Changing a nanobody at its interface with an anti-sigma factor antagonist

The target is an anti-sigma factor antagonist from Acidimicrobiales, possibly a single domain of it: MSDELSRPALLDVTVDRGATSTTILLAGDLDPATAPTLAAAIDEVVADPTVDALVLDLAGLAFVDSSGLRAFVTAREALADRGTGLVLRNPSPNTRRLLDITGLGEIIAVE

The starting binder is a nanobody of 113 residues: DVQLQASGGGSVQAGGSLRLSCVASQNIGRLWQMGWYRQVPGSQRERVALIHGDKIKYAGSVEGRFTISRDNAKNSIYLQMNNLKPEDSAVYYCRAIGRRLYWGQGTQVTVSS

Modelled complex:
Amino acid sequence: MSDELSRPALLDVTVDRGATSTTILLAGDLDPATAPTLAAAIDEVVADPTVDALVLDLAGLAFVDSSGLRAFVTAREALADRGTGLVLRNPSPNTRRLLDITGLGEIIAVE
Amino acid sequence: DVQLQASGGGSVQAGGSLRLSCVASQNIGRLWQMGWYRQVPGSQRERVALIHGDKIKYAGSVEGRFTISRDNAKNSIYLQMNNLKPEDSAVYYCRAIGRRLYWGQGTQVTVSS
């Protein structure tokens, strides 16, 4: 019996560079299998020292768990060390509830 | 919600100085990224100076002439602009990244040769 739920879930990343911020659009699942994909995308974007703010657009994010939330915290900490701002944009109602329950909306910009 | 009010713009001769202020309507967090951007007509806004915790960044064109500072007790950031040049003429905007991303209204700086 093949268990398709055991396959790594896909996370698609699209980068849109703007003058005052750069946006990473996420589509799919953010979980332990895909968190490294997000981390790599962030590292590539912020290798450009002119990136002042990073927006993670969550509109296409179908799933996020505790490892995904941890990835947001890790990103915020790494970006703060570089002086780069972090904004989470367009969370689903479920993702927003998770951000509220964990208190992350108090320490990461969410819009 | 937080509103940012920028002020201190004006007209000066080249070589002169101005000090811009940006006052937030609520307490700003110690870890908020605050900064100044500027825009001339027909161009995109560009970074002038940012402060985020203990990290400060300047655009290369203003480094050594401009100084950003922050006074959390007054919910304010400042931009001291010295040795102004005509190419510094622009509308200057403050921006904050705190609980959301906020932009202030601009203040015009005009430097005549």

Residues are numbered sequentially along each chain, without an antibody numbering scheme. The site on the target includes loop residues Ala19, Thr20 and Asp52, a stretch running from helical Ala80 through Gly83 to strand residue Val87, and the C-terminal segment from Glu106 to Glu111. The nanobody meets it with all three CDRs and part of its framework.

Every structure and every effect on binding described here is a model's prediction, and none has been measured. Each round alters the parent, meaning the best design so far, and is judged against it. Changes always refer to the binder.

Round 1. The change p.Arg95Asn replaces a CDR3 arginine that hydrogen bonds to the backbone of target Thr20. The variant is far less likely to bind, by the model, and the starting design remains the parent. No reliable pose emerges, but asparagine is plausibly too short to reach that backbone, and it gives up a positive charge near target Asp52.

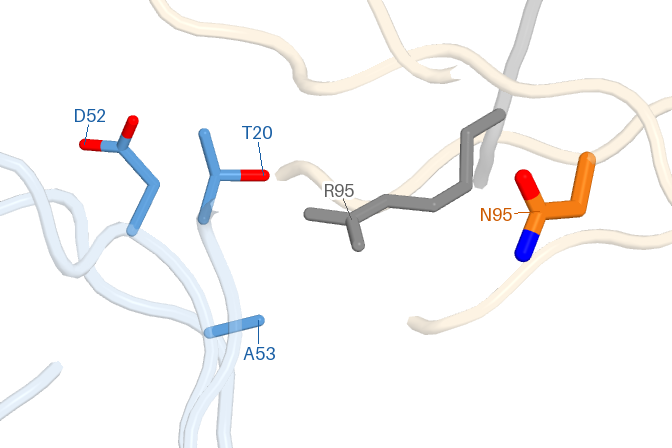
The change p.Arg95Asn near Thr20, Asp52 and Ala53, with the old side chain in gray, the new one in orange and target residues in blue. These views use one predicted model apiece and draw its polar contacts as dashes; some don't hold up in repeat predictions, and the text doesn't count them.

Round 2. Two changes enter together: p.His52Tyr in CDR2, where histidine rests against target Ala80 and Gly83, and p.Ile97Gln in CDR3, where isoleucine lies on target Gly85 and Val87. The pair is predicted to be severely damaging and is dropped. The model cannot place this binder with confidence. A polar amide may suit the valine surface poorly, though either change could be responsible.

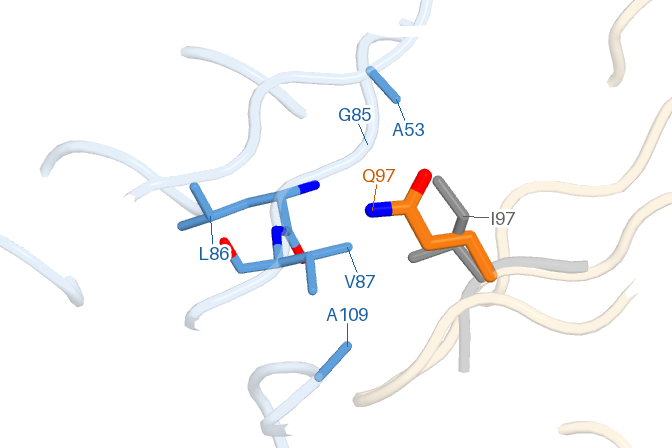
The change p.Ile97Gln near target Gly85 and Val87, with the variant laid onto the parent's pose.

Round 3. In CDR1, Gln33 hydrogen bonds to the backbone of target Asp52 and Gly83, and p.Gln33Lys exchanges its amide for an amine. This is computed to be highly unfavorable, so glutamine stays. With no dependable pose to inspect, one can only infer that the longer, charged lysine fails to reproduce the amide's hydrogen bond geometry.

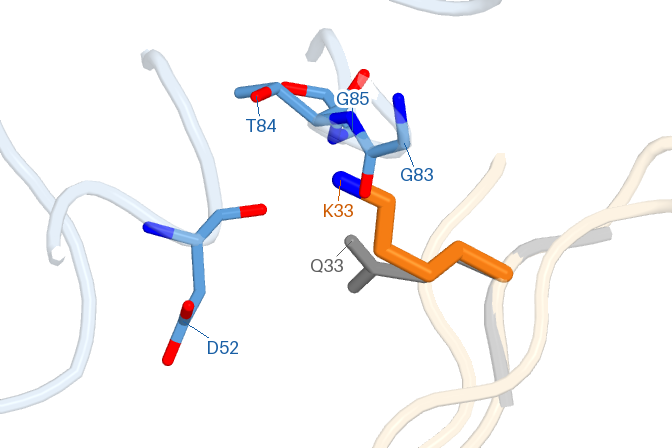
The change p.Gln33Lys near target Asp52 and Gly83, with the variant laid onto the parent's pose.

Round 4. This round combines p.Ile97Asn with p.Gly98Asp in CDR3. The isoleucine covers target Gly85 and Val87, while the glycine only grazes target Ile108 and Ala109. The variant is predicted to bind much worse and is discarded. Its pose is uncertain. Lost hydrophobic contact and a new negative charge near the target's acidic C-terminal segment are both possible causes.

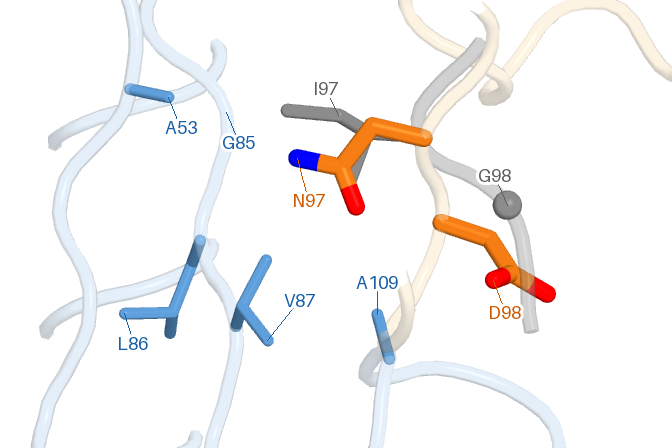
The changes p.Ile97Asn and p.Gly98Asp near target Gly85, Val87 and Ala109, with the variant laid onto the parent's pose.

Round 5. Leu50 in CDR2 presses against target Asp52, and p.Leu50Ser makes it small and polar. The model finds this design more likely to bind, and it becomes the parent.

The serine itself hardly meets the aspartate. Elsewhere, binder Tyr37 now packs against it, Gln33 settles on target Gly85, and Lys57 hydrogen bonds to the backbone of target Val51, although binder Arg47 loses its salt bridge to Asp52. Removing a bulky hydrocarbon from beside a carboxylate probably lets the neighbors fit more comfortably.

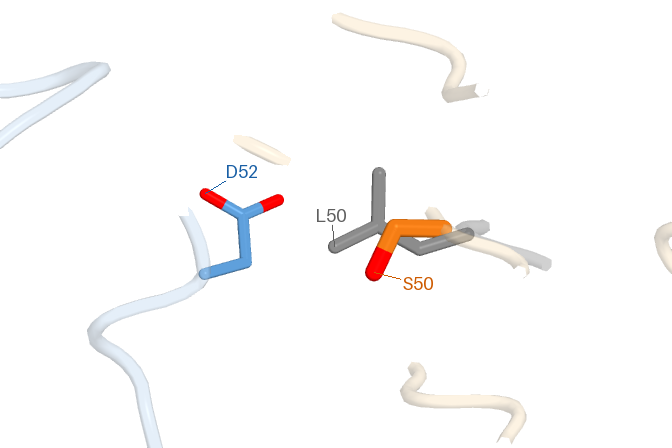
The change p.Leu50Ser beside target Asp52.

Round 6. With p.Gly98Arg, a long basic side chain replaces the CDR3 glycine that brushes target Ile108 and Ala109. The change is computed to be unfavorable and is not adopted.

The arginine hydrogen bonds to the backbone of target Glu106, its main chain pairs with target Ala109, and binder Ser50 gains a bond to target Asp52. However, binder Tyr37 stops packing on Asp52 and Ile97 leaves target Gly85. In this parent, the new bonds may not repay the lost packing.

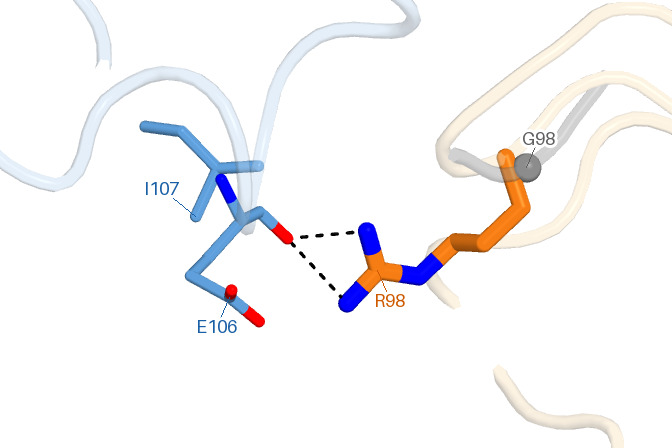
The change p.Gly98Arg near target Glu106 and Ile107.

Round 7. Lys57 in CDR2 hydrogen bonds to target Thr84 and the backbone of Val51 and Arg82, and it lies against Gly83. The change is p.Lys57Ile. Binding is predicted to be worse, and the parent keeps lysine.

Isoleucine touches target Asp81 instead, and the pose shifts. Binder Leu31 and Trp32 find contacts around target Arg76, Glu106 and Ile107, while Gln33 and Tyr37 lose their hydrogen bonds to target Asp52. A side chain that donates hydrogen bonds at position 57 seems to help hold the binder in register.

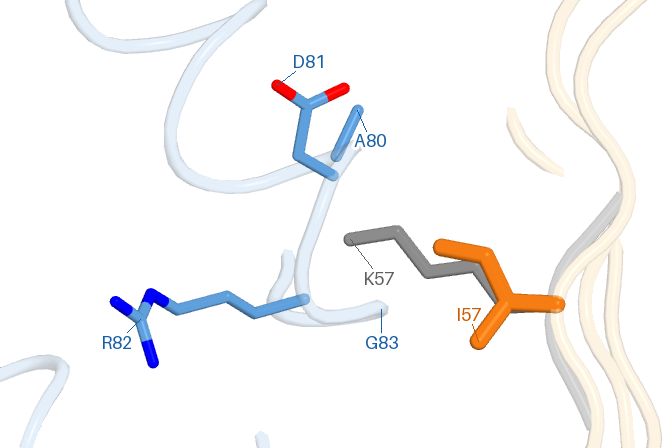
The change p.Lys57Ile near target Asp81, Arg82 and Gly83, with the old binder laid onto the new pose.

Round 8. Next come p.Arg99Lys and p.Arg100Phe in CDR3. Arg99 forms a salt bridge with target Glu106 and a main-chain hydrogen bond with Val110, whereas Arg100 only skims target Ala109 and Val110. Together they leave the design less likely to bind, by the model, and neither is kept.

Lysine preserves the salt bridge but not the main-chain bond, and phenylalanine finds little to touch. Binder Tyr37 also loses its packing on target Asp52, while Arg47, Ser50 and Lys55 gain contacts. The missing backbone pairing may matter, but the two changes cannot be separated.

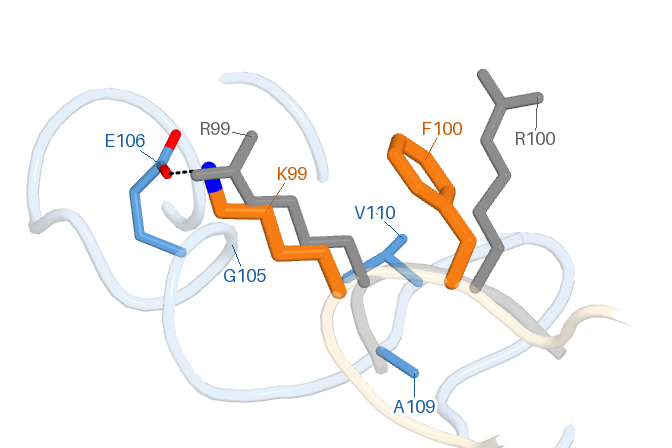
The changes p.Arg99Lys and p.Arg100Phe near target Glu106, Ala109 and Val110.

Round 9. Rings are introduced by p.Gln33Tyr and p.Ile97His. In the parent, the glutamine bonds to the backbone of target Asp52, both residues contact target Gly85, and the isoleucine also covers Val87. The combination is computed to be strongly unfavorable and is set aside. No convincing complex forms, perhaps because one or both rings crowd the strand around Gly85.

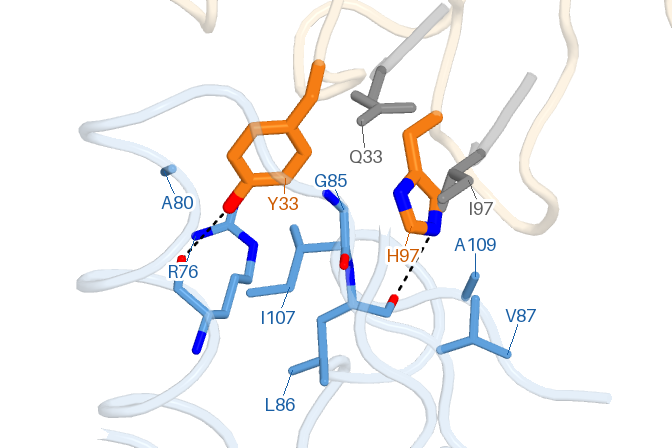
The changes p.Ile97His and p.Gln33Tyr near target Ala80, Gly85 and Val87.

Round 10. The change p.Leu101Gln puts an amide where a CDR3 leucine rests on target Val87. It is predicted to be damaging, so leucine remains.

Glutamine leaves the valine and makes only glancing contact with target Arg89 and Glu111. Binder Arg47, Ser50 and Lys57 gain polar contacts with target Asp52, while Tyr37 loses its packing there. The likely lesson is that Val87 needs hydrophobic cover, which extra polar contacts elsewhere do not replace.

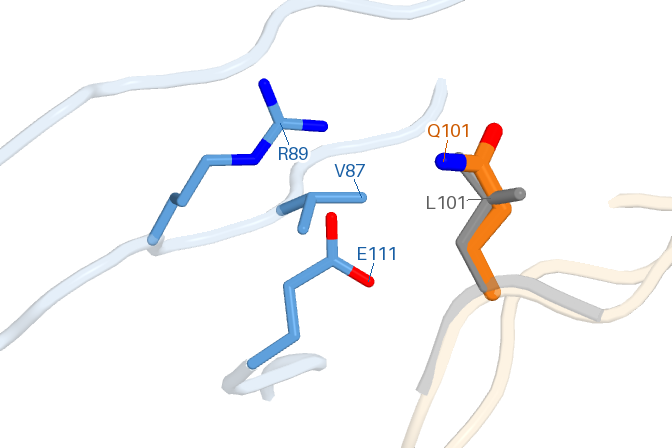
The change p.Leu101Gln near target Val87, Arg89 and Glu111.

Round 11. Here p.Ile97Met stands alone, exchanging the branched side chain on target Gly85 and Val87 for a flexible one that is also hydrophobic. The variant is predicted to bind far worse, and the parent is unchanged. The model offers no trustworthy pose. Hydrophobicity alone appears insufficient, and isoleucine's compact, beta-branched shape may be what fits.

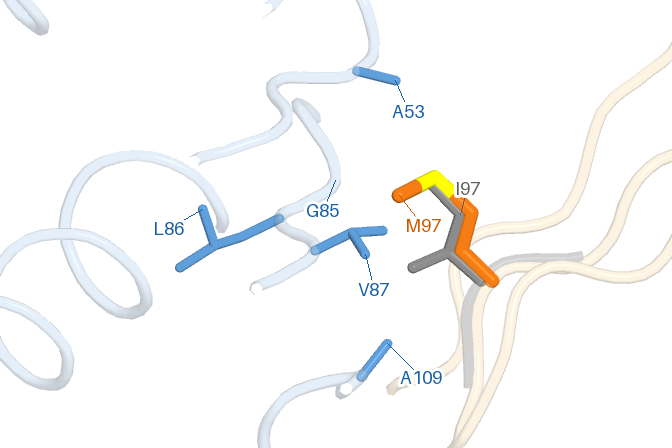
The change p.Ile97Met near target Gly85, Val87 and Ala109.

Round 12. The CDR2 histidine lying on target Ala80 and Gly83 is altered by p.His52Phe. This change is predicted to be advantageous and is carried forward with Ser50.

Phenylalanine keeps those contacts and extends over target Thr84 and Gly85. Binder Arg47 regains its salt bridge to target Asp52, Ser50 hydrogen bonds to the same aspartate, and Lys57 reaches the backbone of target Pro49. Alanine and glycine leave a shallow surface that a flat, nonpolar ring probably covers well. Tyrosine appeared here only alongside a change at position 97, so its own effect is unknown.

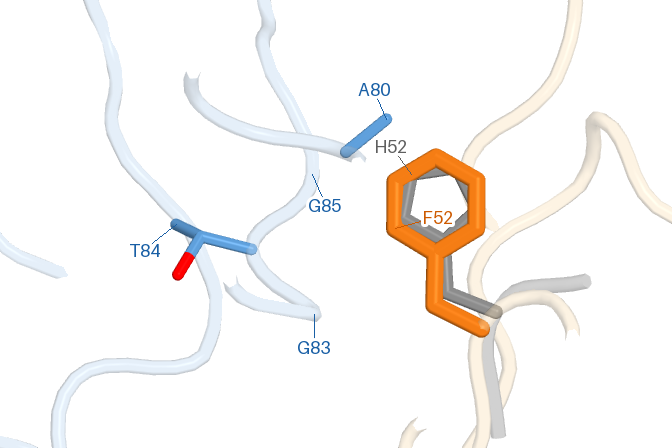
The change p.His52Phe against target Ala80, Gly83, Thr84 and Gly85.

Round 13. The change p.Lys57Arg retains the charge of a lysine that now bonds to target Thr84 and the backbone of Pro49, Val51 and Arg82, and rests on Gly83. Arginine is predicted to be tolerated, with no clear difference, so lysine stays.

The same hydrogen bonds persist, while packing moves from target Gly83 to Asp52. Binder Arg47 loses its salt bridge and Ser50 its contacts with that aspartate, but Gln33 and Lys55 gain contacts. Taken with round 7, this suggests that either long, basic donor can serve.

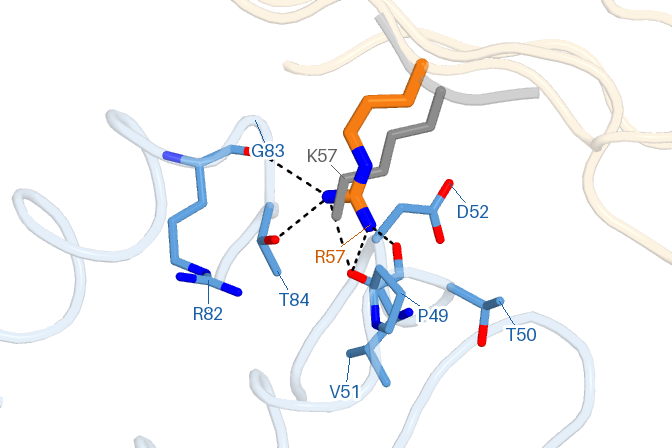
The change p.Lys57Arg among target Pro49, Val51, Asp52, Arg82 and Thr84.

Round 14. This round pairs p.Phe52Asn, at the ring covering target Ala80 and Gly83 through Gly85, with p.Ile97Leu, over target Gly85 and Val87. By the model, the result is much less likely to bind, and it is rejected. The pose is unresolved. Asparagine offers less covering surface and leucine branches at a different carbon, so either could loosen the fit.

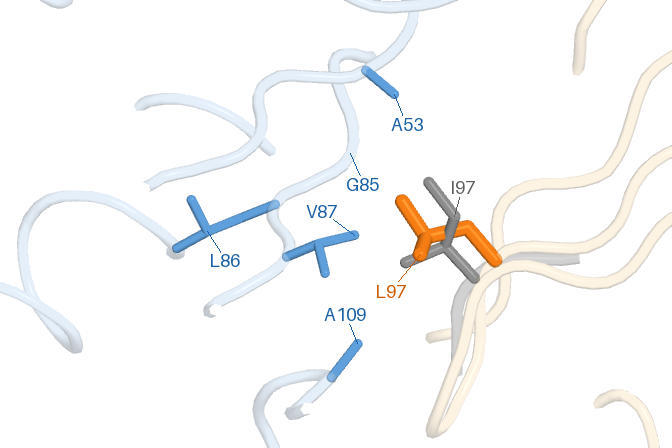
The change p.Ile97Leu near target Gly85, Val87 and Ala109.

Round 15. In the current parent, Arg95 bonds to the backbone of target Thr20 and also forms a salt bridge with target Asp52. Reversing its charge with p.Arg95Glu is computed to be very unfavorable, and arginine is retained. No firm pose is found. Glutamate would be expected to repel the aspartate, and since neutral asparagine also fared badly, arginine's reach and positive charge probably both count.

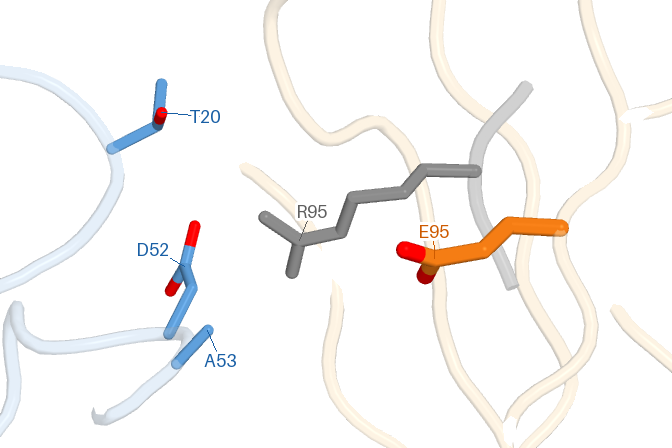
The change p.Arg95Glu near target Thr20, Asp52 and Ala53.

Round 16. The change p.Ile97Phe places an aromatic ring where isoleucine meets target Gly85 and Val87. Predicted binding is far worse, so the change goes no further. Again the model cannot settle on a pose. As with methionine, a hydrophobic replacement is not enough, which points to a requirement for shape.

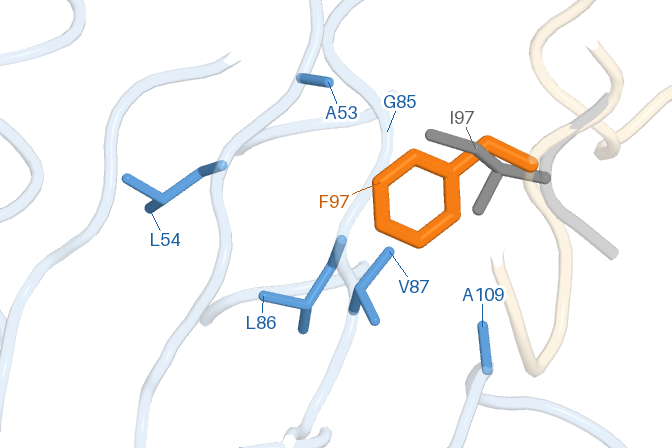
The change p.Ile97Phe near target Gly85, Leu86 and Val87, with the variant laid onto the parent's pose.

Round 17. The changes p.Gly98Arg and p.Arg99Phe are made together in CDR3. The glycine's main chain now pairs with target Ala109, while Arg99 packs and forms a salt bridge with target Glu106 and pairs with the backbone of Val110. This variant is predicted to bind better and becomes the parent.

Both main-chain bonds survive, and Arg98 adds a hydrogen bond to the backbone of Glu106, although the salt bridge is gone. Binder Arg100 and Leu101 engage target Glu111, while Ile97 leaves Gly85. Moving the arginine may let the loop lie better along the target's C-terminal segment. Arg98 alone was unfavorable in round 6, before Phe52 was present, so the gain cannot be assigned to either change.

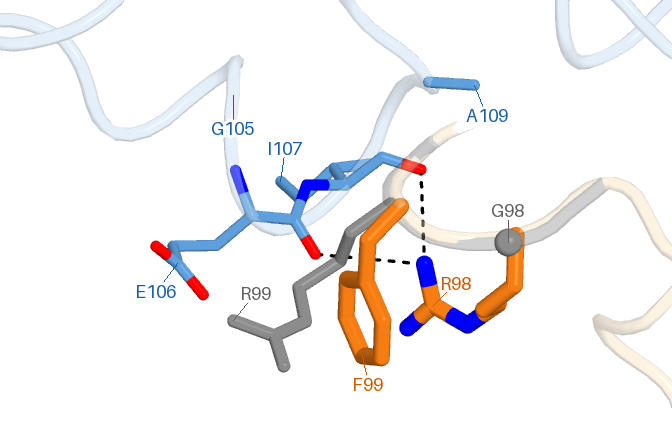
The changes p.Gly98Arg and p.Arg99Phe near target Glu106, Ile107 and Ala109.

Round 18. With p.Arg98Tyr, a phenol replaces the arginine that bonds to the backbone of target Glu106 and pairs with Ala109. The change is predicted to be damaging, and arginine stays.

Tyrosine keeps the main-chain bond to Ala109 but loses the bond to Glu106, and binder Arg100 and Leu101 let go of target Glu111. In this setting, arginine's side chain appears to help seat the loop.

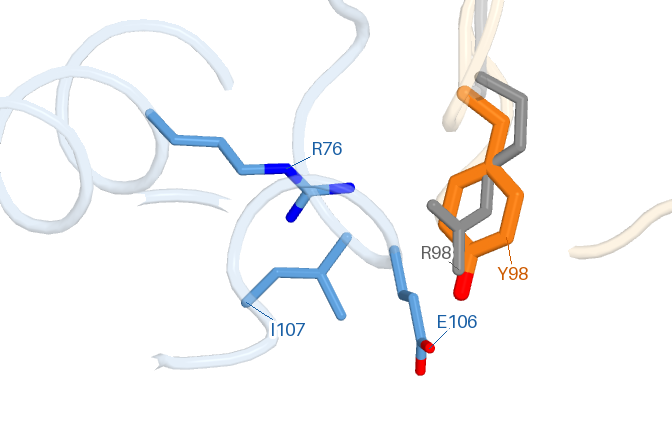
The change p.Arg98Tyr near target Arg76, Glu106 and Ile107.

The best design comes from round 17 and carries p.Leu50Ser, p.His52Phe, p.Gly98Arg and p.Arg99Phe. It is predicted to bind far better than the starting nanobody, and the model is confident in its interface.

Its sequence is: DVQLQASGGGSVQAGGSLRLSCVASQNIGRLWQMGWYRQVPGSQRERVASIFGDKIKYAGSVEGRFTISRDNAKNSIYLQMNNLKPEDSAVYYCRAIRFRLYWGQGTQVTVSS

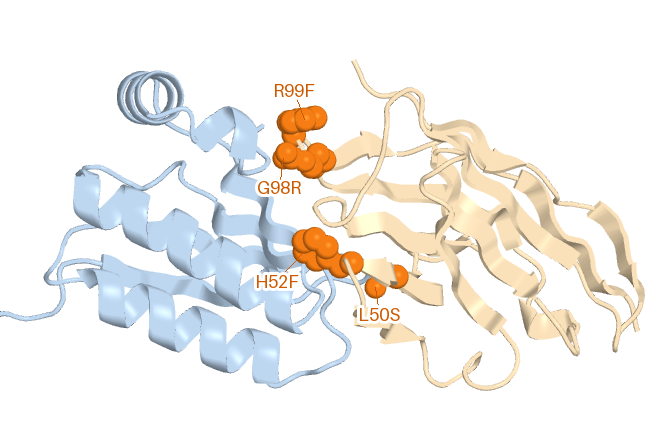
The whole final complex, with the target in pale blue, the binder in pale orange and the side chains that differ from the start as orange spheres.

Around target Asp52, the predictions favor a polar surround: binder Gln33 for the backbone, a small serine in place of leucine at position 50, and Arg95, which also reaches target Thr20. Framework Tyr37 and Arg47 contact the aspartate too, but were never varied. Nearby, position 57 calls for lysine or arginine to bond to the target's exposed backbone and Thr84.

Over target Ala80 through Val87, the predictions favor closely fitted nonpolar side chains, with phenylalanine at binder position 52, isoleucine at 97 and leucine at 101. Along the target's C-terminal segment, they favor main-chain pairing with Ala109 and Val110, with binder Arg98 and Phe99 taken together. A salt bridge to target Glu106 appears dispensable in that arrangement.

The changes to avoid, by the model, are a short or acidic residue at binder position 95, lysine at 33, isoleucine at 57, tyrosine at 98 and glutamine at 101. Ile97 deserves particular caution, since every variant that replaces it, alone or in a pair, is predicted to bind far worse.